# Binding the helix end of a DUF3303 protein

A glycine sits just past a pair of alanines, where a helix gives way to a loop, in the DUF3303 domain-containing protein from Pseudonocardia. This corner was the target site for an 80-residue helical minibinder.

Target sequence: MLWYCRYKWHSHTTVDALRTRILEQDAAGTNHPERIRGWYDLAGGGAGFMLIDTDEPRELTDMLQPYMDLLTWDVHAVYEQPSYEAIVESFRQRATAE

Starting binder: SEDEERLREILPEMERRVRSAVVVKMLKGMSDEELKELAERATENVARSKKVEGVEVSESLQKLMRKKFKEMYEEAIAES

This is the structural model for those sequences.
């Protein structure tokens, strides 16, 4: 299952604090980098999102909660669309089956 | 032994955790109690991840993993 995990820095969150926390969680193995499918920062800073692939909601919680004093998370279940050609063909087939 | 062979397969992931632990030590310090807790947490998290992959990590192997984590950490600190 794929999760869109938007984060926003708290107003007092510093770059150094966040970088240190990431290293602490990496050392502990809590970041689970094998589950991270994408990780994007806003170019202007202060926010971004991760795409996390897990079938265990508790594993997702374990990855995100260590950051809640520094970040606010907005989490949504998502799914990848098929290729443009595949999705358009699916719509053509639906229209003709009716 | 089977545990020693399995440990060798897990070592690269443990080494990555240790590299981050060394940097944390340099940035903010790390007490002996903090190191022990970290080795326990890292071992538990690696074992859980391997179990999801269908690889069983015995308690005897986890004991070796905690010991190896501390040994690699101390070696890295001594070399820095």
């Amino acid at each position: 299952m794929l999760w869109y995990c938007r984060y926003k820095w708290h107003s007092h969150t510093t770059v150094d604090a966040l970088r240190t926390r990431i290293l602490e969680q990496d050392a502990a193995g809590t970041n689970h980098p094998e589950r991270i499918r994408g990780w994007y920062d806003l170019a202007g800073g202060g926010a971004g999102f991760m795409l996390i692939d897990t079938d265990e909601p508790r594993e997702l919680t374990d990855m995100l909660q260590p950051y809640m004093d520094l970040l606010t998370w907005d989490v949504h279940a998502v799914y990848e669309q098929p290729s443009y050609e595949a999705i358009v063909e699916s719509f053509r087939q639906r229209a003709t089956a009716e | 032994s089977e545990d020693e062979e399995r440990l060798r397969e897990i070592l690269p992931e443990m080494e990555r955790r240790v590299r981050s632990a060394v940097v944390v030590k340099m940035l903010k310090g790390m007490s002996d109690e903090e190191l022990k807790e970290l080795a326990e947490r890292a071992t538990e998290n690696v074992a859980r991840s391997k179990k999801v992959e269908g690889v069983e990590v015995s308690e005897s192997l986890q004991k070796l993993m905690r010991k190896k984590f501390k040994e690699m950490y101390e070696e890295a600190i001594a070399e820095s």

All structures and outcomes here are model predictions, and none has been checked by experiment.

In the starting design, the binder's first helix lay along the target's Leu23, Glu24, Asp26 and Ala27, while its second helix met Ala27, Ala28 and Gly29. Each candidate made one mutation to the running best and was compared with it. Mutated positions always belong to the binder.

## The second helix

The first candidate was Ala42Gly, in the second helix, where the alanine's methyl group had rested against the target's Ala28. Computed binding went up, and this became the running best. Glycine only grazed Ala28. Meanwhile the binder's Arg16 gained a salt bridge to the target's Asp26 and contact with Pro33, its Arg17 lost its bonds to Asp26, and its Asn45 lost contact with Gly29. Removing the methyl may have let the helices settle differently.

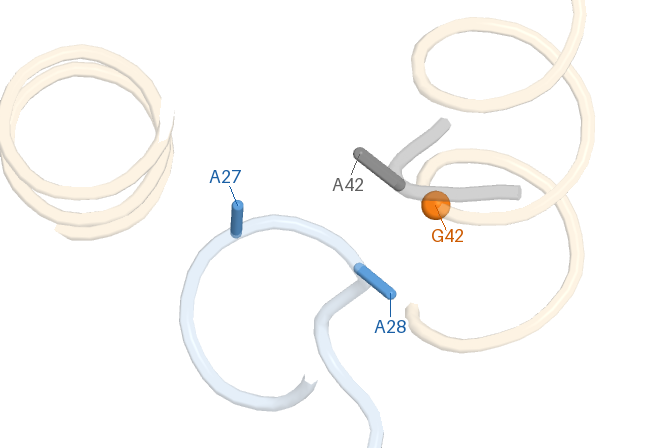
Ala42Gly beside the target's Ala27 and Ala28, with the old side chain in gray, the new one in orange and target residues in blue. Each close-up shows one of several predicted models, with close polar atoms joined by dashes; the text follows the consensus of the predictions, so the two can differ.

Val52Ala shortened a side chain farther along this helix that had leaned on the target's Glu56. Predicted affinity fell sharply, and no reliable binding arrangement emerged. Even a charged glutamate has a nonpolar stem, which valine probably covered better than alanine could.

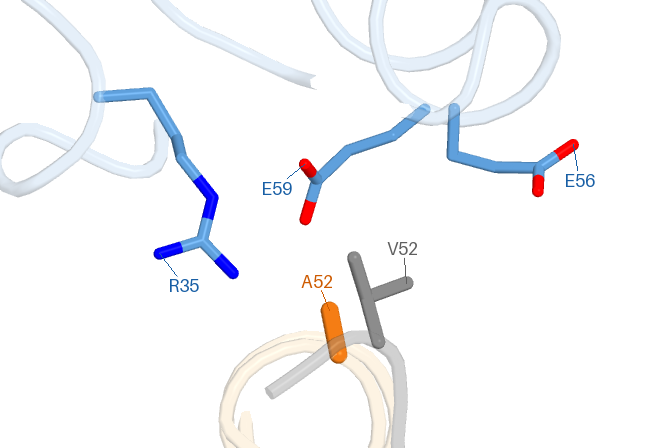
Val52Ala, overlaid on the earlier pose, with the target's Arg35, Glu56 and Glu59.

Leu38Asn replaced a leucine that had covered the target's Ala27 and Ala28. Computed binding went down steeply, leaving the binder's placement uncertain. Two alanine methyl groups offer no hydrogen-bond partner, so a polar amide was likely a poor substitute.

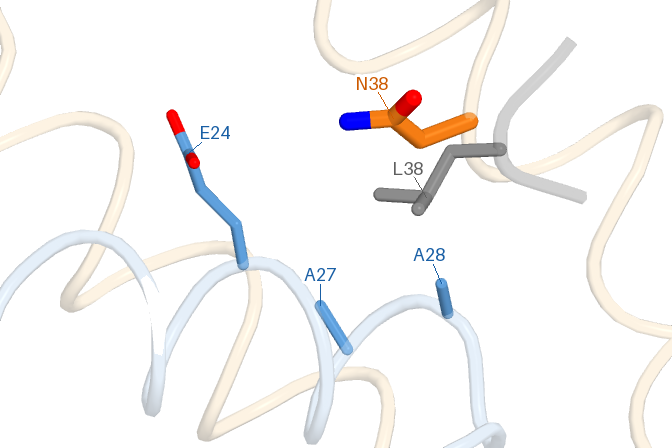
Leu38Asn, superimposed on the earlier pose, near the target's Glu24, Ala27 and Ala28.

Glu53Leu removed a charge with mixed surroundings: the glutamate had formed a salt bridge with the target's Arg35 but also sat near the negative Glu34. The result was a large fall in predicted affinity, with no convincing complex. The attraction to Arg35 may have been worth more than relief from the repulsion.

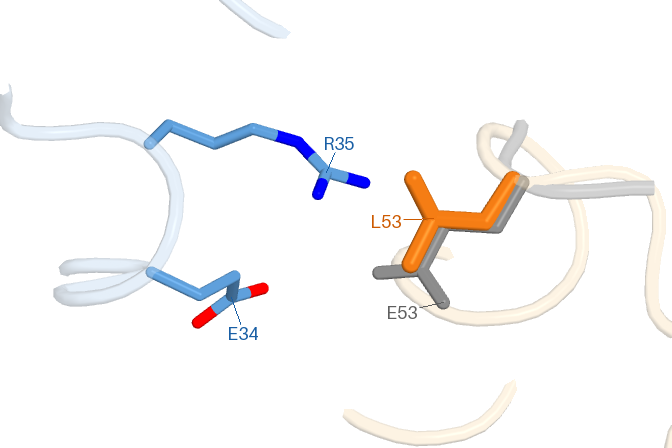
Position 53 with Glu53Leu, placed on the earlier pose, and the target's Glu34 and Arg35.

Asn45Thr altered a residue that had hydrogen-bonded to the backbone of the target's Ala28 and touched Thr30. Computed binding dropped a long way. Threonine contacted Gly29 and His32 instead, without that bond, and the binder's Ser49 and Glu53 each lost a contact with the target's Arg35. The shorter, branched side chain perhaps could not reach the backbone, unsettling the rest of the helix.

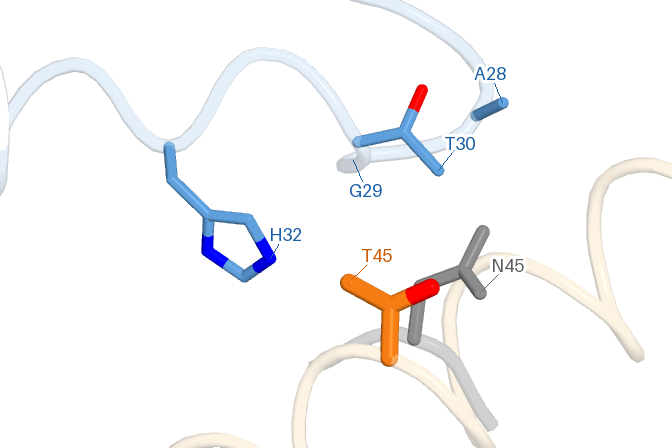
Asn45Thr among the target's Ala28, Gly29, Thr30 and His32.

## Around Asp26, the alanine pair and Asp62

In the first helix, Arg16Tyr exchanged an arginine that had paired with the target's Asp26 and lain against Pro33. Predicted affinity fell heavily, and the binder could not be placed with confidence. An aromatic ring can pack against proline, but it cannot supply the positive charge that apparently mattered beside the aspartate.

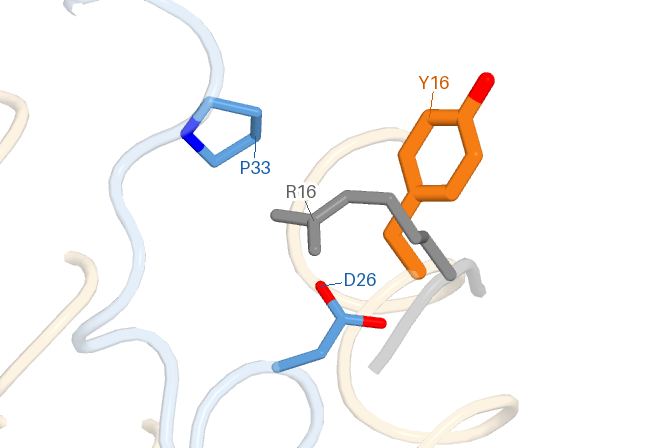
Arg16Tyr, mapped onto the earlier pose, with the target's Asp26 and Pro33.

Gly42Val put a branched side chain where glycine had only brushed the target's Ala28. Down went computed binding, by a wide margin, with no dependable pose. A light contact need not mean spare room, and valine probably held the helix away from the target.

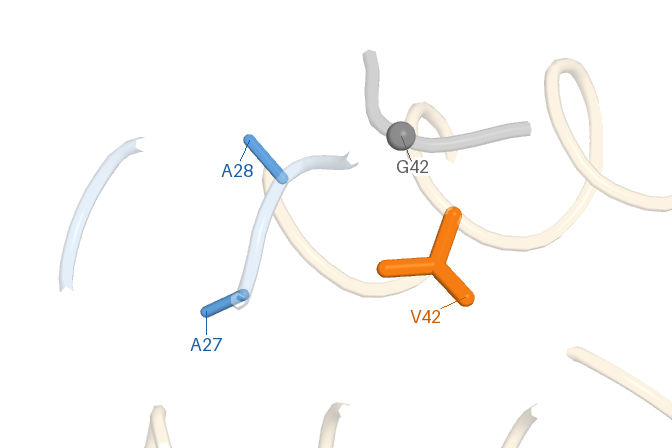
Gly42Val opposite the target's Ala27 and Ala28.

Arg48Ser changed a second-helix arginine that had made a salt bridge to the target's Asp62. Predicted affinity was much lower, and the complex became ill-defined. Serine is short and neutral, so loss of that charge pair is the likely explanation.

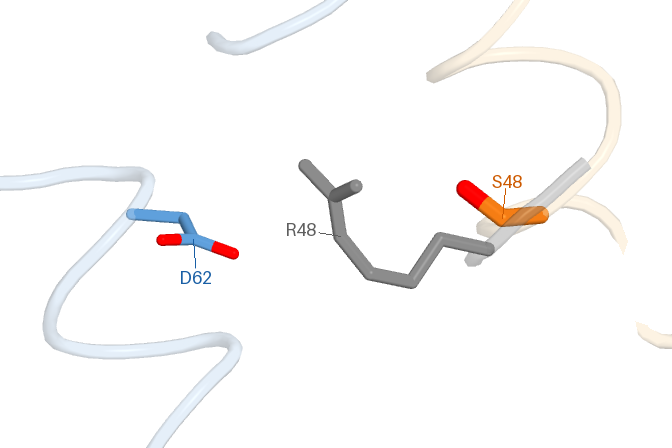
Arg48Ser, set on the earlier pose, with the target's Asp62.

Arg17Leu replaced a first-helix residue that had both touched the target's Ala27 and hydrogen-bonded to its backbone. Computed binding went far down, and no trustworthy arrangement was found. Backbone carbonyls at the end of a helix often lack partners. Arginine can donate a hydrogen bond to them, and leucine's inability to do so may explain the result.

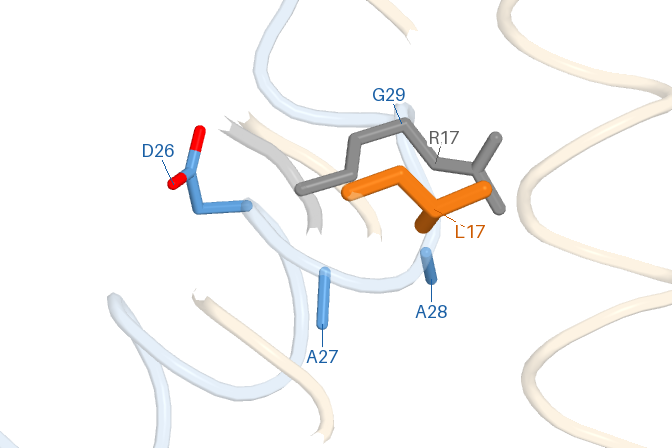
Arg17Leu, overlaid on the earlier pose, beside the target's Asp26, Ala27, Ala28 and Gly29.

Gly42Ile revisited the glycine that skimmed the target's Ala28. Predicted affinity fell drastically, without a settled pose. Like valine, isoleucine branches next to the backbone and presumably crowded the alanine pair.

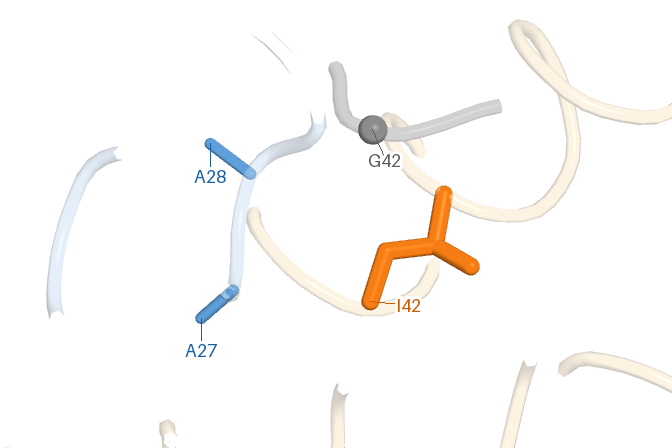
Gly42Ile with the target's Ala27 and Ala28.

## The third helix and the target's loop

Phe69Ala removed a third-helix ring that had made only glancing contact with the target's Ala27. Computed binding went down markedly. Alanine kept no consistent target contact, the binder's Arg16 stopped packing against Asp26 and Pro33, Arg17 moved its backbone hydrogen bond from Ala27 to Asp26, and Asn45 regained Gly29. These scattered shifts suggest that the ring helped hold the binder's own helices in position.

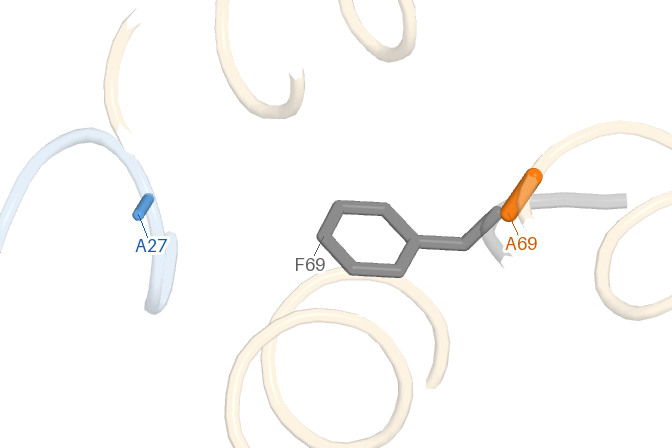
Phe69Ala and the target's Ala27.

Ser49Leu changed a well-connected second-helix serine, which had hydrogen-bonded to the target's Glu34, Arg35 and Glu59, with a backbone-mediated bond to Arg35 as well. Predicted affinity plunged, and the binding geometry was left unresolved. Leucine probably both erased the hydroxyl's bonds and overfilled a small polar space.

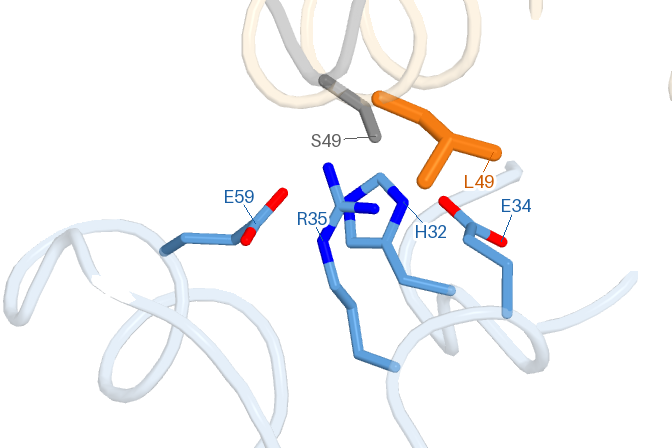
Ser49Leu, superimposed on the earlier pose, amid the target's His32, Glu34, Arg35 and Glu59.

## The first helix and the surroundings of Ala27 and Ala28

Met26Lys altered a first-helix methionine that had no regular contact with the target. Computed binding went up substantially, and the candidate became the running best, now carrying Ala42Gly + Met26Lys. Lysine made no lasting contact either, so the contacts do not explain the gain. Added positive charge might suit this acidic site, or the binder's own fold might have benefited.

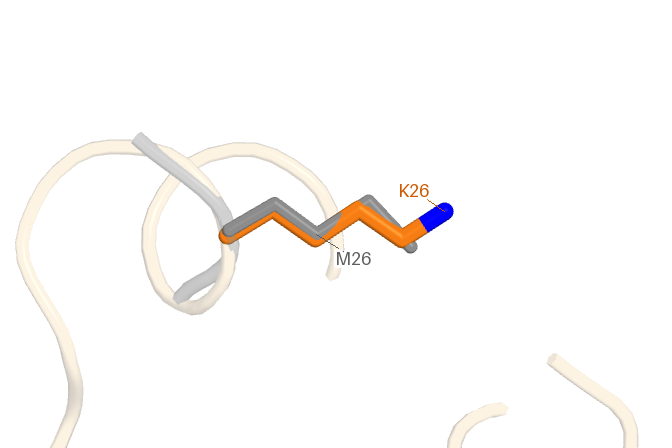
Met26Lys, with no target residue near enough to be drawn.

Gly42Ala restored the original residue where glycine had lightly touched the target's Ala28. Predicted affinity fell, though less severely than with valine or isoleucine. Alanine packed against Ala28, and their backbones formed a hydrogen bond. The binder's Arg17 traded its bond to the target's Ala27 for contacts with Asp26, while Ser49 lost its packing on His32 and its backbone bond to Arg35. Better local contact seems to have cost a better overall fit.

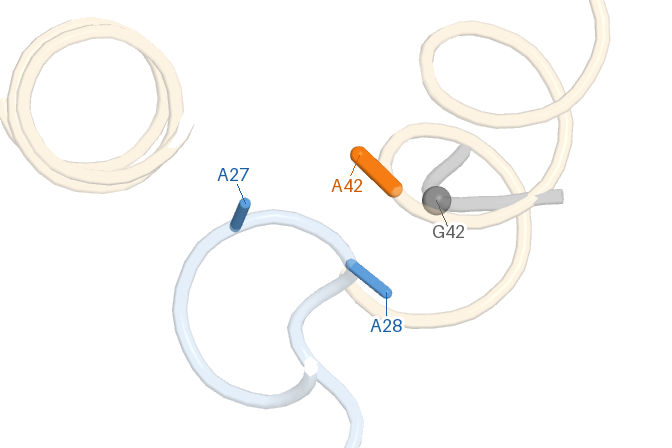
Gly42Ala next to the target's Ala27 and Ala28.

Ala21Asn enlarged a first-helix residue that had just reached the target's Ala27. A steep decline in computed binding followed, with no credible pose. The amide may have been too bulky and polar for this spot, and asparagine also favors helices less than alanine does.

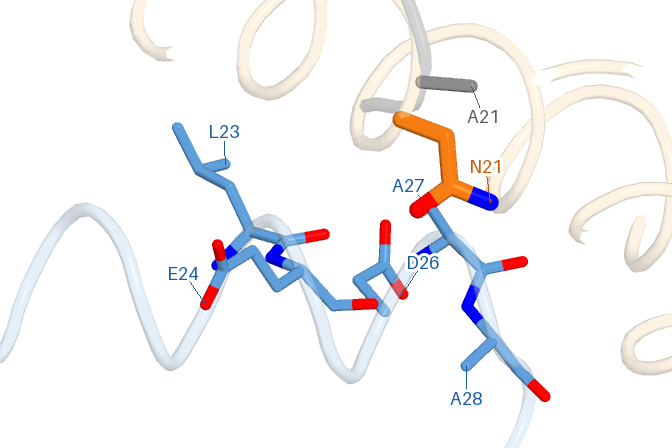
Ala21Asn, placed on the earlier pose, near the target's Leu23, Glu24, Asp26, Ala27 and Ala28.

Phe69His substituted another ring for the phenylalanine at the fringe of the target's Ala27. Predicted affinity fell considerably. Histidine had no persistent target contact, and no other contact changes accounted for the loss. Together with the alanine result, this suggests a need for a large nonpolar side chain inside the binder.

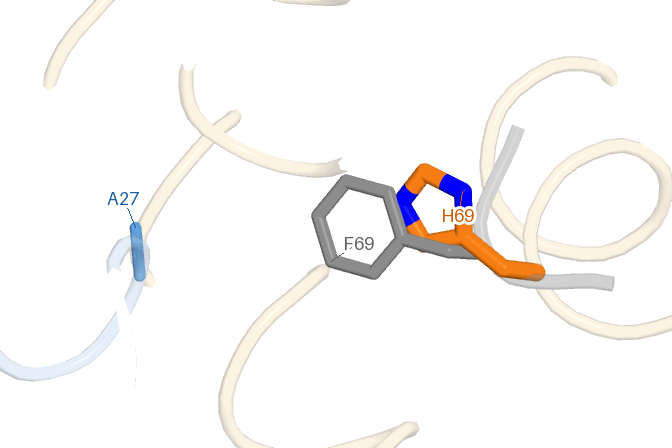
Phe69His with the target's Ala27.

Gly42Lys introduced a long, charged side chain at the glycine's slight contact with the target's Ala28. Computed binding went down greatly, and the binder found no well-defined position. Every side chain tried here did worse than glycine, which points to a shortage of space.

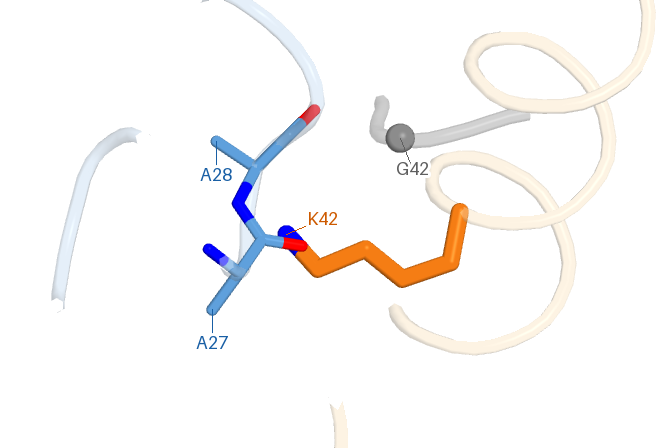
Gly42Lys facing the target's Ala27 and Ala28.

## The whole interface

The best design overall was Ala42Gly + Met26Lys. Its predicted affinity was far above that of the start, and its interface was modelled with confidence.

Final binder: SEDEERLREILPEMERRVRSAVVVKKLKGMSDEELKELAERGTENVARSKKVEGVEVSESLQKLMRKKFKEMYEEAIAES

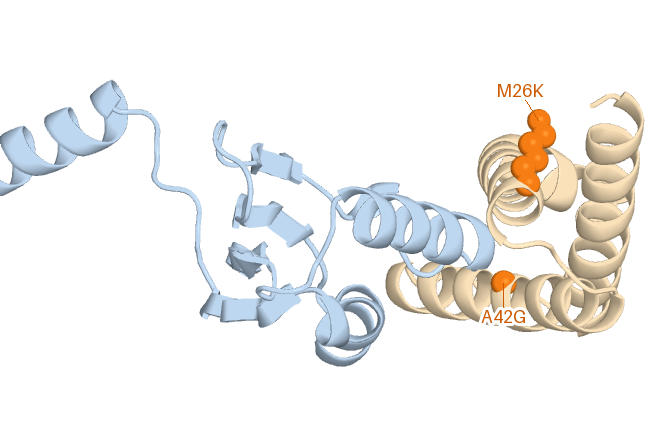
The final complex, with the target in pale blue, the binder in pale orange and side chains that differ from the start as orange spheres.

The predictions favored a close fit around the target's Ala27 and Ala28: nonpolar Leu38 over the methyl groups, small Ala21 and Gly42 alongside, and Arg17 and Asn45 bonding to the backbone. The binder's Ser20, Val23 and Val24 covered the target's Leu23, with Ser20 also bonding to Asp26 and Lys28 pairing with Glu24, although these positions were never varied.

Farther along, the models preferred a small hydroxyl at binder position 49 among the target's His32, Glu34, Arg35 and Glu59, a valine at 52 against Glu56 and Glu59, and complementary charges from Arg48 to Asp62 and from Glu53 to Arg35. They also favored Lys26 and Phe69, probably for indirect reasons, and arginine over tyrosine at 16, although its contacts did not persist in the final model. What they disfavored was added bulk or polarity against the alanine pair, loss of hydrogen-bond donors or salt bridges, and smaller or more polar replacements for the binder's supporting phenylalanine.